Redesigning a nanobody against a Fic family protein from Bradyrhizobium

The patch of target considered here is mostly helical, with a small greasy centre and a rim rich in charge. The target is a Fic family protein from Bradyrhizobium, and the binder is a nanobody, a single antibody domain that usually makes contact through three loops, CDR1, CDR2 and CDR3. The structures were predicted and the verdicts on binding were computed from their interfaces; nothing was measured, and whether any of these designs really binds is unknown.

Target sequence: MSKQGSPFCFPEHIGAQATKLFEELKSNRFFEGLPVTEFAAKSAHFLSELNAIHAFREGNGRSQLSFFAMLAEHAGHPLDLERLNPDAMIASFDGDETDLALIIADLVTA
Starting binder sequence: DVQLQASGGGSVQAGGSLRLSCVASQNVDDLYSMGWYRQVPGSQRERVALIYKDIILYAGSVEGRFTISRDNAKNSIYLQMNNLKPEDSAVYYCRALGNRSYWGQGTQVTVSS

The two are predicted to dock like this:
Amino acid sequence: MSKQGSPFCFPEHIGAQATKLFEELKSNRFFEGLPVTEFAAKSAHFLSELNAIHAFREGNGRSQLSFFAMLAEHAGHPLDLERLNPDAMIASFDGDETDLALIIADLVTA
Amino acid sequence: DVQLQASGGGSVQAGGSLRLSCVASQNVDDLYSMGWYRQVPGSQRERVALIYKDIILYAGSVEGRFTISRDNAKNSIYLQMNNLKPEDSAVYYCRALGNRSYWGQGTQVTVSS
Repeated sequence: MSKQGSPFCFPEHIGAQATKLFEELKSNRFFEGLPVTEFAAKSAHFLSELNAIHAFREGNGRSQLSFFAMLAEHAGHPLDLERLNPDAMIASFDGDETDLALIIADLVTA
Repeated sequence: DVQLQASGGGSVQAGGSLRLSCVASQNVDDLYSMGWYRQVPGSQRERVALIYKDIILYAGSVEGRFTISRDNAKNSIYLQMNNLKPEDSAVYYCRALGNRSYWGQGTQVTVSS
């Protein structure tokens, strides 16, 4: 069962594509217990796919980032929020997933 | 805004070498990543090489033949391309990630059999 806590994903506000992405996230156990490199790669793919869906809901990049920060903490990879540059990270959502994966891996603390 | 100027393309025979240069208008240390992409007509642009801090990544098709490097004093990155093959023929683009994606103008590389 999906739980509250997503910054933009309540059941009544998401479409079939978003539902599929969150089911995949759940089946991957919210990326818990992964090494940093694998967590970063899977997270980058997830965020890139989610951003593609939200191309029709412009202005949600900061909400996606807030959700991801919570997911990362839950997964055991809290982000260094003091070093996070939201504009650069949001810019990488539309780009190559490799950039986003590198940024995520760099932000994970310890 | 960051301006990127790519150069160094040209025509070579298979087995030859070329070196591409990309000069950025600001300190490359302030950019998150820089890299080289290439595109043939009718295809999507593909990543060839990327540098982020101490991490360097290559496309599998160029690993062992191409080398990306950075010169912070010149605000530049380079792509040394050795043992070139006809399938390396493409327009090569420099890209930087800062507060957004910045792209240079392309430079043509043509490798003849």

Both chains are numbered sequentially from their first residue, so the binder's numbers do not follow an antibody scheme. On the target, L102, I103 and A105 supply the greasy centre. Around them lie the acidic residues D80, D87, D96, D99 and D106, and one basic residue, R83. Each design below was compared with the running best, meaning the best design up to that point.

1. The first mutation was S to L at position 33, in CDR1 of the binder. The starting binder had no pose that could be trusted, so no contact could be assigned to S33. If the binder was given this mutation, it was predicted to bind the target better, and L33 was carried forward. In the new model L33 packed against the target's D99 and L102. A likely reason is that leucine offers a larger, nonpolar surface to L102 than the small, polar serine.

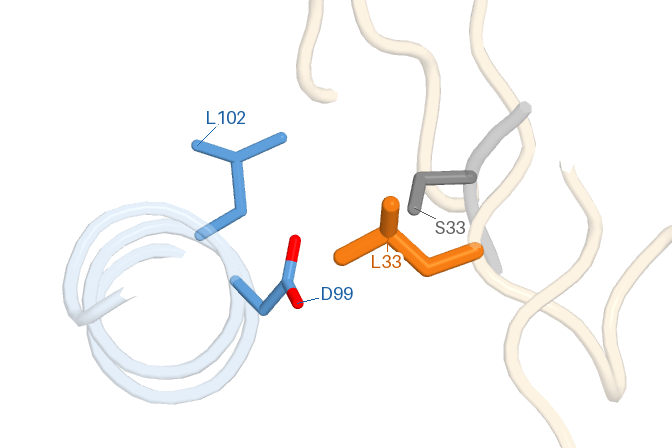
Close-up of S33L with target residues D99 and L102; the old side chain is gray, the new one orange and the target's residues blue. Dashes in these pictures mark polar contacts in a single prediction; the text counts only contacts that most of the models share.

2. Two neighbours in CDR2 changed together: D to R at position 54 and I to V at position 55. D54 had made no steady contact, while I55 packed on the target's L102, A105 and D106. The pair, applied to this binder, yielded a tighter predicted binder, and both mutations were kept. V55 held all three of the isoleucine's contacts, and R54 made a faint one with D106. Replacing a negative charge with a positive one near an acidic residue may have helped, though the two mutations were not separated.

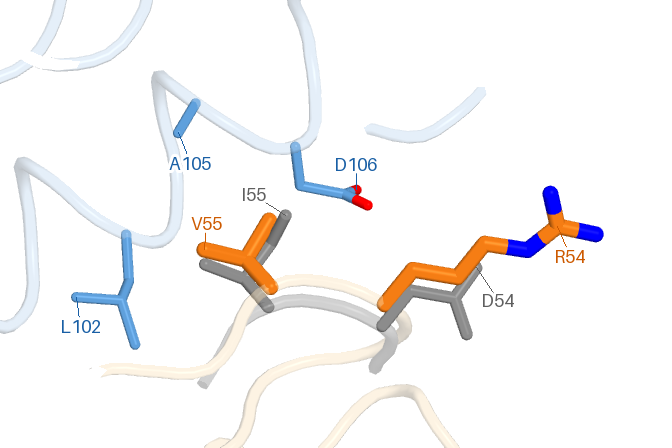
Close-up of D54R and I55V with target residues L102, A105 and D106.

3. Three CDR2 mutations came next: K to E at position 53, V to S at position 55 and I to A at position 56. K53 had formed a salt bridge with the target's D106 and hydrogen-bonded to the backbone of R83, though its charge also sat close to that arginine's. V55 packed on L102, A105 and D106, and I56 touched nothing steadily. The predicted consequence was greatly weakened binding, so the running best stood. No trustworthy pose remained. One plausible factor is the reversed charge at position 53, which would set an acid beside D106.

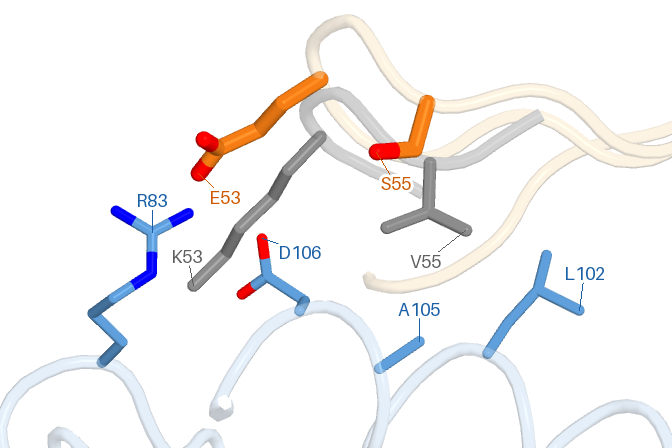
Close-up of K53E and V55S, laid onto the earlier design's pose, with target residues R83, L102, A105 and D106.

4. This design combined L to V at position 31 in CDR1 with Y to H at position 52 and L to I at position 57, both in CDR2. L31 had packed on the target's N85 and hydrogen-bonded to it through its own backbone. Y52 lay against L102, I103 and D106, and L57 against T98 and L102. I would call this trio a heavy loser for predicted binding, and none of it was retained. The model lost its confident pose, so there were no new contacts to show which mutation did the damage.

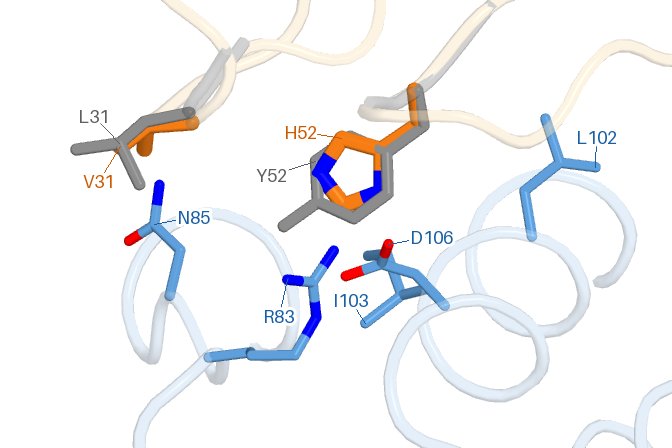
Close-up of L31V and Y52H, laid onto the earlier design's pose, with target residues R83, N85, L102, I103 and D106.

5. Here K to E at position 53 and V to S at position 55 were tried without the change at position 56. The residues at stake were again K53, with its salt bridge to D106, and V55, with its packing on L102, A105 and D106. If the binder was given this pair, it was predicted to bind far worse, and the running best was unchanged. Once more no reliable pose emerged. The mutation at position 56 was therefore not needed for the large loss, which fits with I56 having had no steady contact.

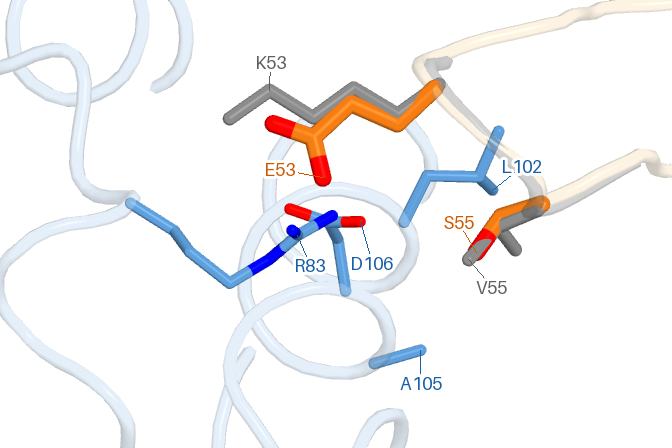
Close-up of K53E and V55S, laid onto the earlier design's pose, with target residues R83, L102, A105 and D106.

6. Two leucines were exchanged for aromatic residues: L to Y at position 33 and L to F at position 50. L33 had packed on the target's D99 and L102, and L50, in CDR2, on L102. The two mutations, applied to this binder, yielded a much looser predicted binder and were dropped. The pose could no longer be trusted. The bulkier rings may not have fitted where two leucines had shared L102, but the design does not show which of them mattered more.

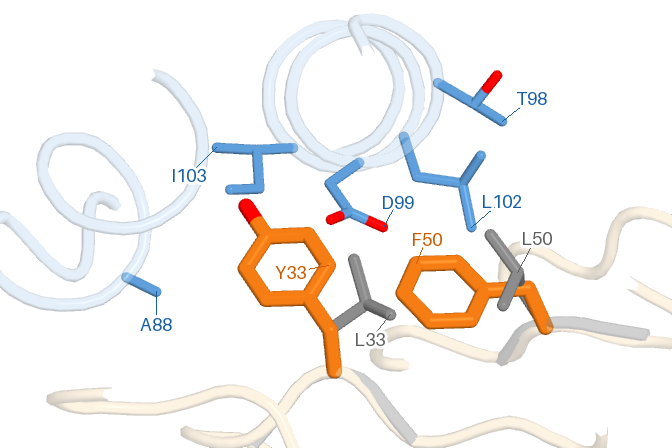
Close-up of L33Y and L50F, laid onto the earlier design's pose, with target residues A88, T98, D99, L102 and I103.

7. K to E at position 53 was now made alone. K53 still held its salt bridge to the target's D106 and its hydrogen bond to the backbone of R83. The predicted consequence was weakened binding, plainly but less severely than when V55S came with it, and K53 stayed. The binder settled in a different pose, with E53 only grazing the target's R57. Losing the attraction between lysine and D106 is a likely cause. The comparison also suggests that V55S had added harm of its own.

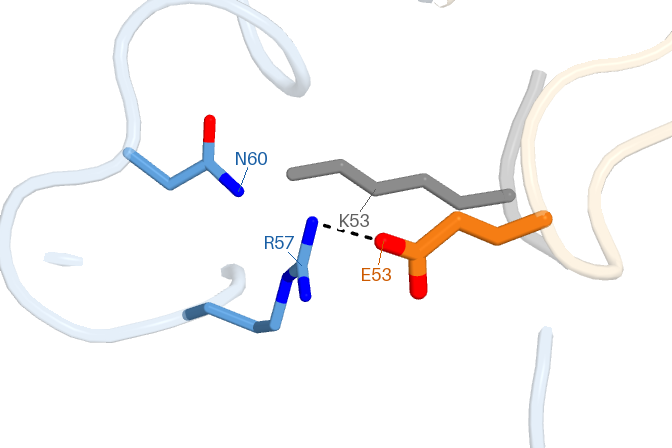
Close-up of K53E, with the old binder laid onto the new pose, and target residues R57 and N60.

8. In CDR3, N to D was made at position 99. N99 had made only slight contact with the target's D87 and A91. I would call this mutation neutral for predicted binding, and it was not carried forward. D99 of the binder touched nothing steadily. Elsewhere, the binder's Y32 gained packing on D87 and A88, while L31 lost its backbone hydrogen bond to N85 and L97 its packing on S92. These gains and losses may have roughly cancelled.

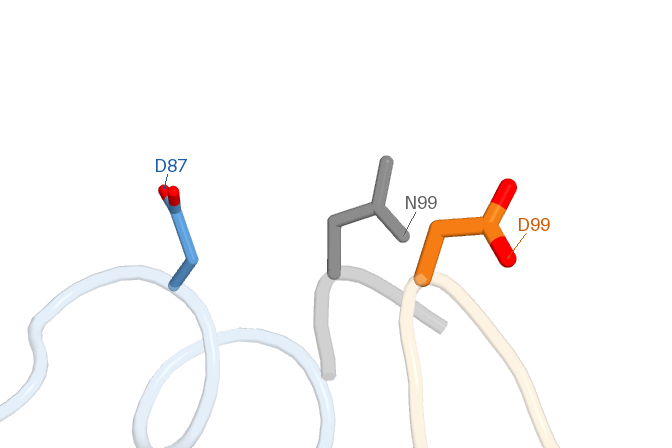
Close-up of N99D with target residue D87.

9. Y to A at position 52 removed a large aromatic side chain from CDR2. Y52 had packed on the target's L102, I103 and D106. If the binder was given this mutation, it was predicted to bind about as well as before, so the running best kept its tyrosine. A52 still packed on D106. The binder's Y32 now packed on N85 and I103 and hydrogen-bonded to D106, while L31 and K53 lost their hydrogen bonds to N85 and R83. Y32 may have made up for the missing ring. The large loss seen with Y52H and its companions therefore cannot be put down simply to the absence of the tyrosine.

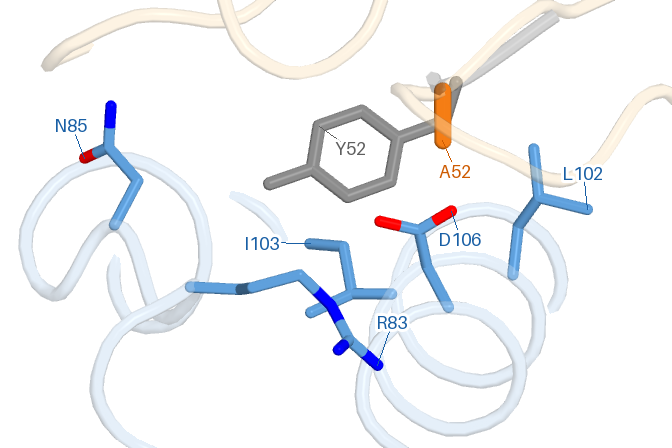
Close-up of Y52A with target residues R83, N85, L102, I103 and D106.

10. L to Y at position 33 returned, this time with N to G at position 99. L33 had packed on the target's D99 and L102, and N99 had only brushed D87 and A91. The pair, applied to this binder, yielded a far looser predicted binder, and neither mutation was adopted. No credible pose was found. Because N99 had contributed so little, the bulkier, more polar tyrosine at position 33 is the likelier culprit, but it was never tested alone.

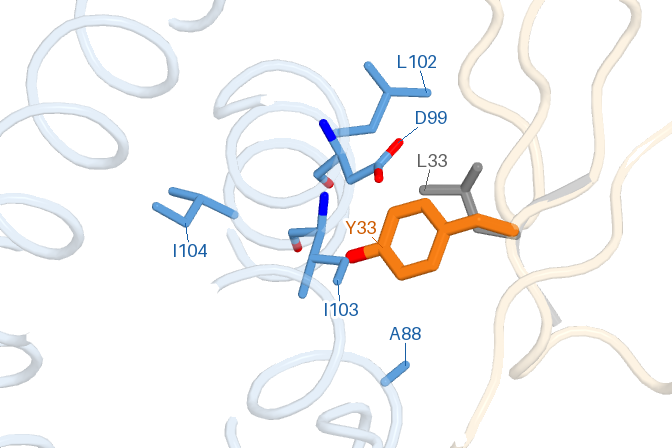
Close-up of L33Y, laid onto the earlier design's pose, with target residues A88, D99, L102, I103 and I104.

11. Three mutations were combined: Y to T at position 32, Y to A at position 52 and K to E at position 53. Y32 had no steady contact in the running best, Y52 packed on the target's L102, I103 and D106, and K53 held its salt bridge with D106. The predicted consequence was strengthened binding, and all three were carried forward. T32 packed on A88 and I103, and A52 kept its touch on D106. E53 formed a salt bridge with R83 and a backbone hydrogen bond to D106, although its charge lay close to that of D106. R54 gained a salt bridge with D80. Better pairing of opposite charges is a likely reason. K53E had done harm alone, so its value here seems to depend on its companions.

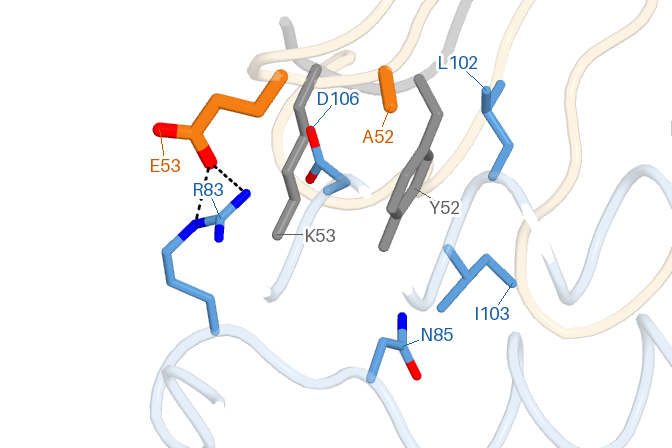
Close-up of Y52A and K53E with target residues R83, N85, L102, I103 and D106.

12. Three adjacent CDR2 residues changed: E to D at position 53, R to E at position 54 and V to D at position 55. E53 had paired with the target's R83, and R54 with D80. V55 packed on L102, A105 and D106, and its backbone hydrogen-bonded to D106. I would call this set a heavy loser for predicted binding, and the running best stood. It left no dependable pose. The likely trouble is added negative charge near D80 and D106, though the three effects cannot be separated.

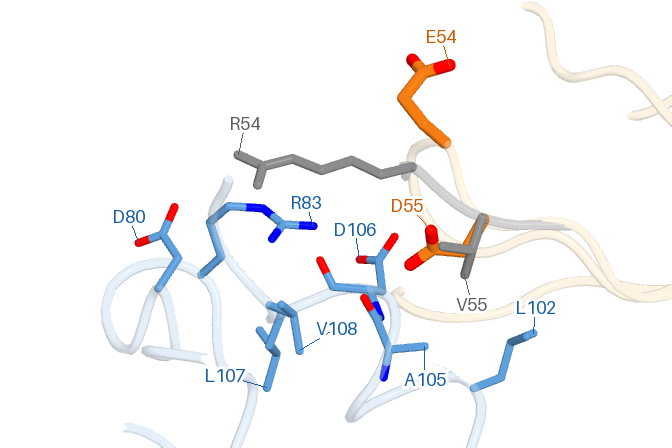
Close-up of R54E and V55D, laid onto the earlier design's pose, with target residues D80, R83, L102, A105, D106, L107 and V108.

13. R to N at position 95 was a single change at the start of CDR3. R95 had formed a salt bridge with the target's D99. If the binder was given this mutation, it was predicted to bind far worse, and R95 was retained. N95 made no steady contact. The binder's R47, a framework residue, took up a salt bridge with D99 but lost its hydrogen bond to T98, and V55 lost its packing on A105. Asparagine carries no charge with which to replace the arginine's pairing, and R47 apparently did not make good the loss.

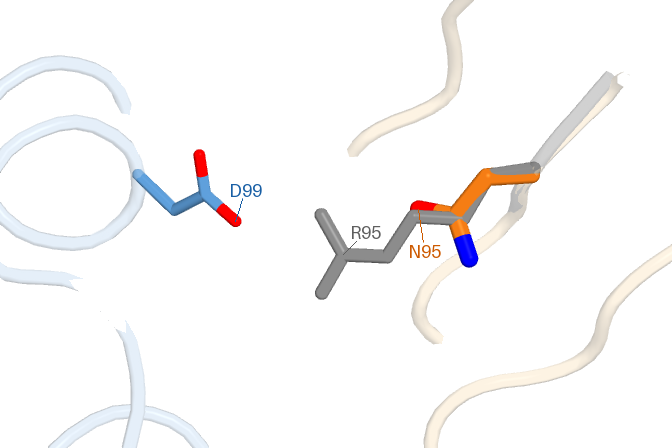
Close-up of R95N with target residue D99.

14. A to P was made at position 52, where A52 had packed on the target's D106. This mutation, applied to the binder, yielded a much looser predicted binder and was set aside. P52 packed on both L102 and D106, one more residue than before. Meanwhile R47 lost its hydrogen bond to T98, R54 its packing on R83 and V55 its packing on A105. The contacts do not fully explain so large a drop.

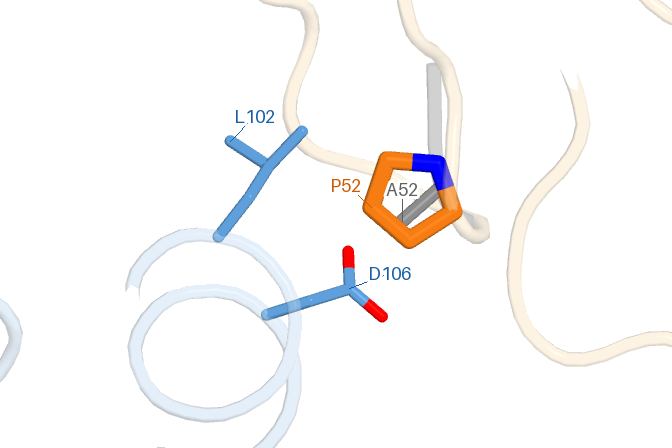
Close-up of A52P with target residues L102 and D106.

15. This design joined E to D at position 53, L to I at position 57 and L to N at position 97. E53 had paired with the target's R83, L57 packed on L102, and L97, in CDR3, packed on S92 and D99. The predicted consequence was greatly weakened binding, and none of the three was kept. The pose was no longer reliable. Aspartate is shorter than glutamate and may have reached R83 less well, but the other two changes could equally have contributed.

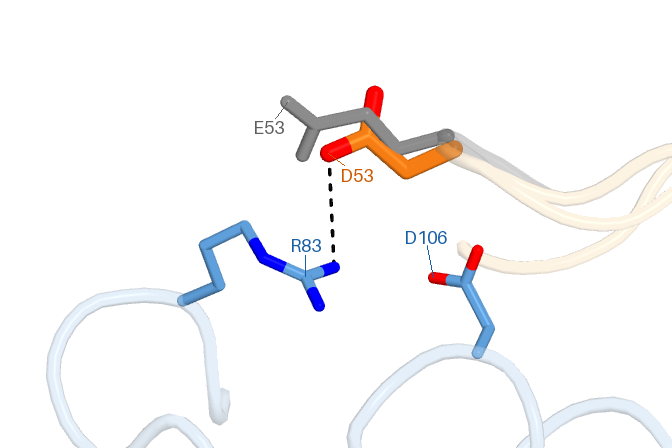
Close-up of E53D with target residues R83 and D106.

16. Two CDR2 mutations came together: A to G at position 52 and L to F at position 57. A52 had packed on the target's D106, and L57 on L102. I would call the pair a loser for predicted binding, by a plain rather than a large margin, and the running best was unchanged. G52 barely met D106, while F57 still packed on L102. Y37 and R47 gained polar contacts with D99, but T32 lost A88, L33 lost D99 and R47 lost T98. The gains seem not to have covered the losses, and neither mutation can be singled out.

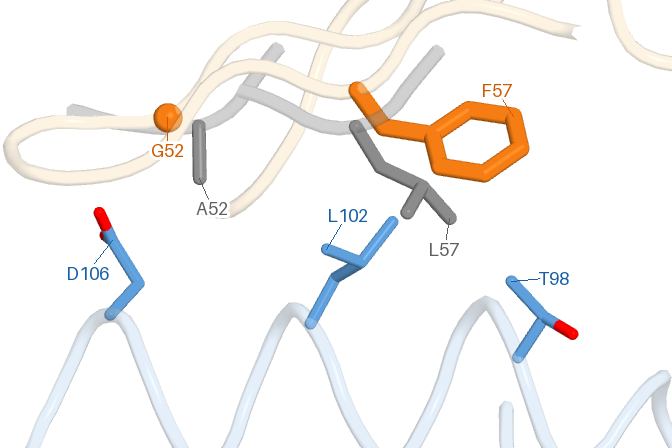
Close-up of A52G and L57F with target residues T98, L102 and D106.

17. The mutations were L to Y at position 50, R to Y at position 54 and L to V at position 97. L50 had packed on the target's L102, R54 had held its salt bridge with D80, and L97 had lain against S92 and D99. If the binder was given all three, it was predicted to bind far worse, so they were discarded. No confident pose survived. Tyrosine cannot replace the positive charge that R54 offered to D80, which is one likely factor among three changes.

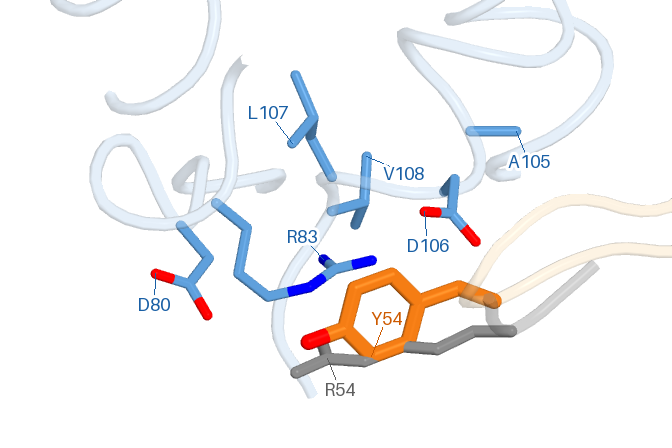
Close-up of R54Y, laid onto the earlier design's pose, with target residues D80, R83, A105, D106, L107 and V108.

18. R to E at position 54 was combined with L to R at position 97 and S to D at position 101. R54 had paired with the target's D80, L97 packed on S92 and D99, and S101 had no steady contact. The trio, applied to this binder, yielded a far looser predicted binder and was rejected. The binder moved to another pose, where E54 met P11 and S63, R97 paired with E73, and D101 only skimmed E82. Reversing the charge that had paired with D80 probably helped to unseat the original pose, though the other changes may share the blame.

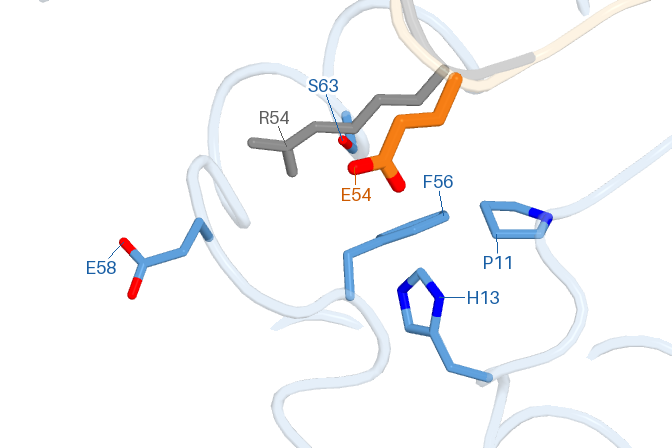
Close-up of R54E, with the old binder laid onto the new pose, and target residues P11, H13, F56, E58 and S63.

19. Two CDR3 mutations were paired: R to Y at position 95 and G to L at position 98. R95 had formed its salt bridge with the target's D99, and G98 had lightly touched D87, A88 and A91. The predicted consequence was greatly weakened binding, and the running best stood. The pose shifted: Y95 packed on L81, L98 barely met R62 and P86, and V55 lost A105. Tyrosine, like the asparagine tried earlier, has no positive charge to offer D99, but the share due to G98L is unknown.

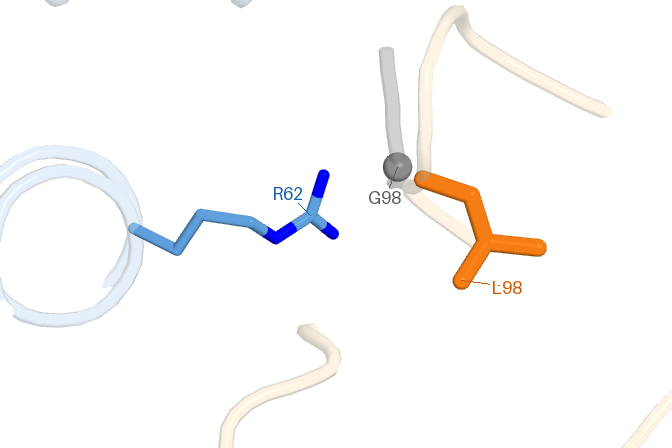
Close-up of G98L, with the old binder laid onto the new pose, and target residue R62.

The overall best was therefore the design reached in paragraph 11, carrying S33L, D54R, I55V, Y32T, Y52A and K53E. It was predicted to bind far better than the starting binder, through a modelled interface of moderate confidence.

Final binder sequence: DVQLQASGGGSVQAGGSLRLSCVASQNVDDLTLMGWYRQVPGSQRERVALIAERVILYAGSVEGRFTISRDNAKNSIYLQMNNLKPEDSAVYYCRALGNRSYWGQGTQVTVSS

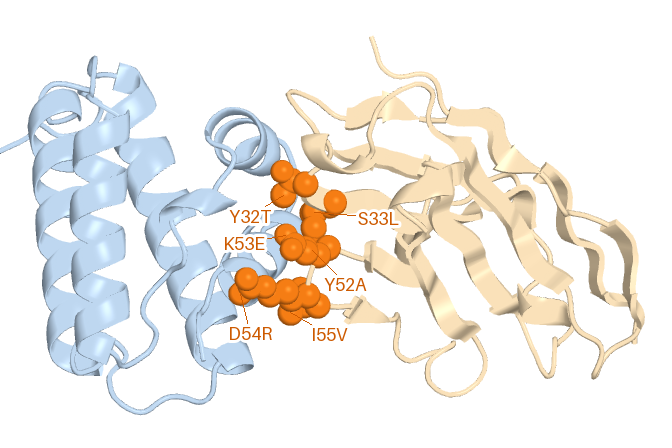
The whole final complex, with the target pale blue, the binder pale orange and the side chains that differ from the start shown as orange spheres.

What the predictions favor is a greasy centre framed by matched charges. Around the target's L102, they favor nonpolar side chains of moderate size: L at positions 33, 50 and 57, and V at position 55. Tyrosine at position 33 and larger rings at position 50 appeared only in losing combinations, so the case against them is suggestive. Serine at position 55 seemed to deepen the harm of K53E. L97 is also best kept, since N, R and V there all came with large predicted losses, though never alone.

At the rim, positive side chains suit the acidic residues: R95 for D99, R54 for D80, and R47 for D96. The evidence is firmest for R95, whose loss was costly by itself; R47 was never varied. At position 53 the lesson depends on context. Glutamate paired with R83 once T32 and A52 were present, but did harm without them. At position 52 a small alanine was tolerated alone and served well in the final combination, whereas proline was costly. The predictions advise against placing new negative charge at positions 54 and 55, near D80 and D106, and against giving up the charge at position 95.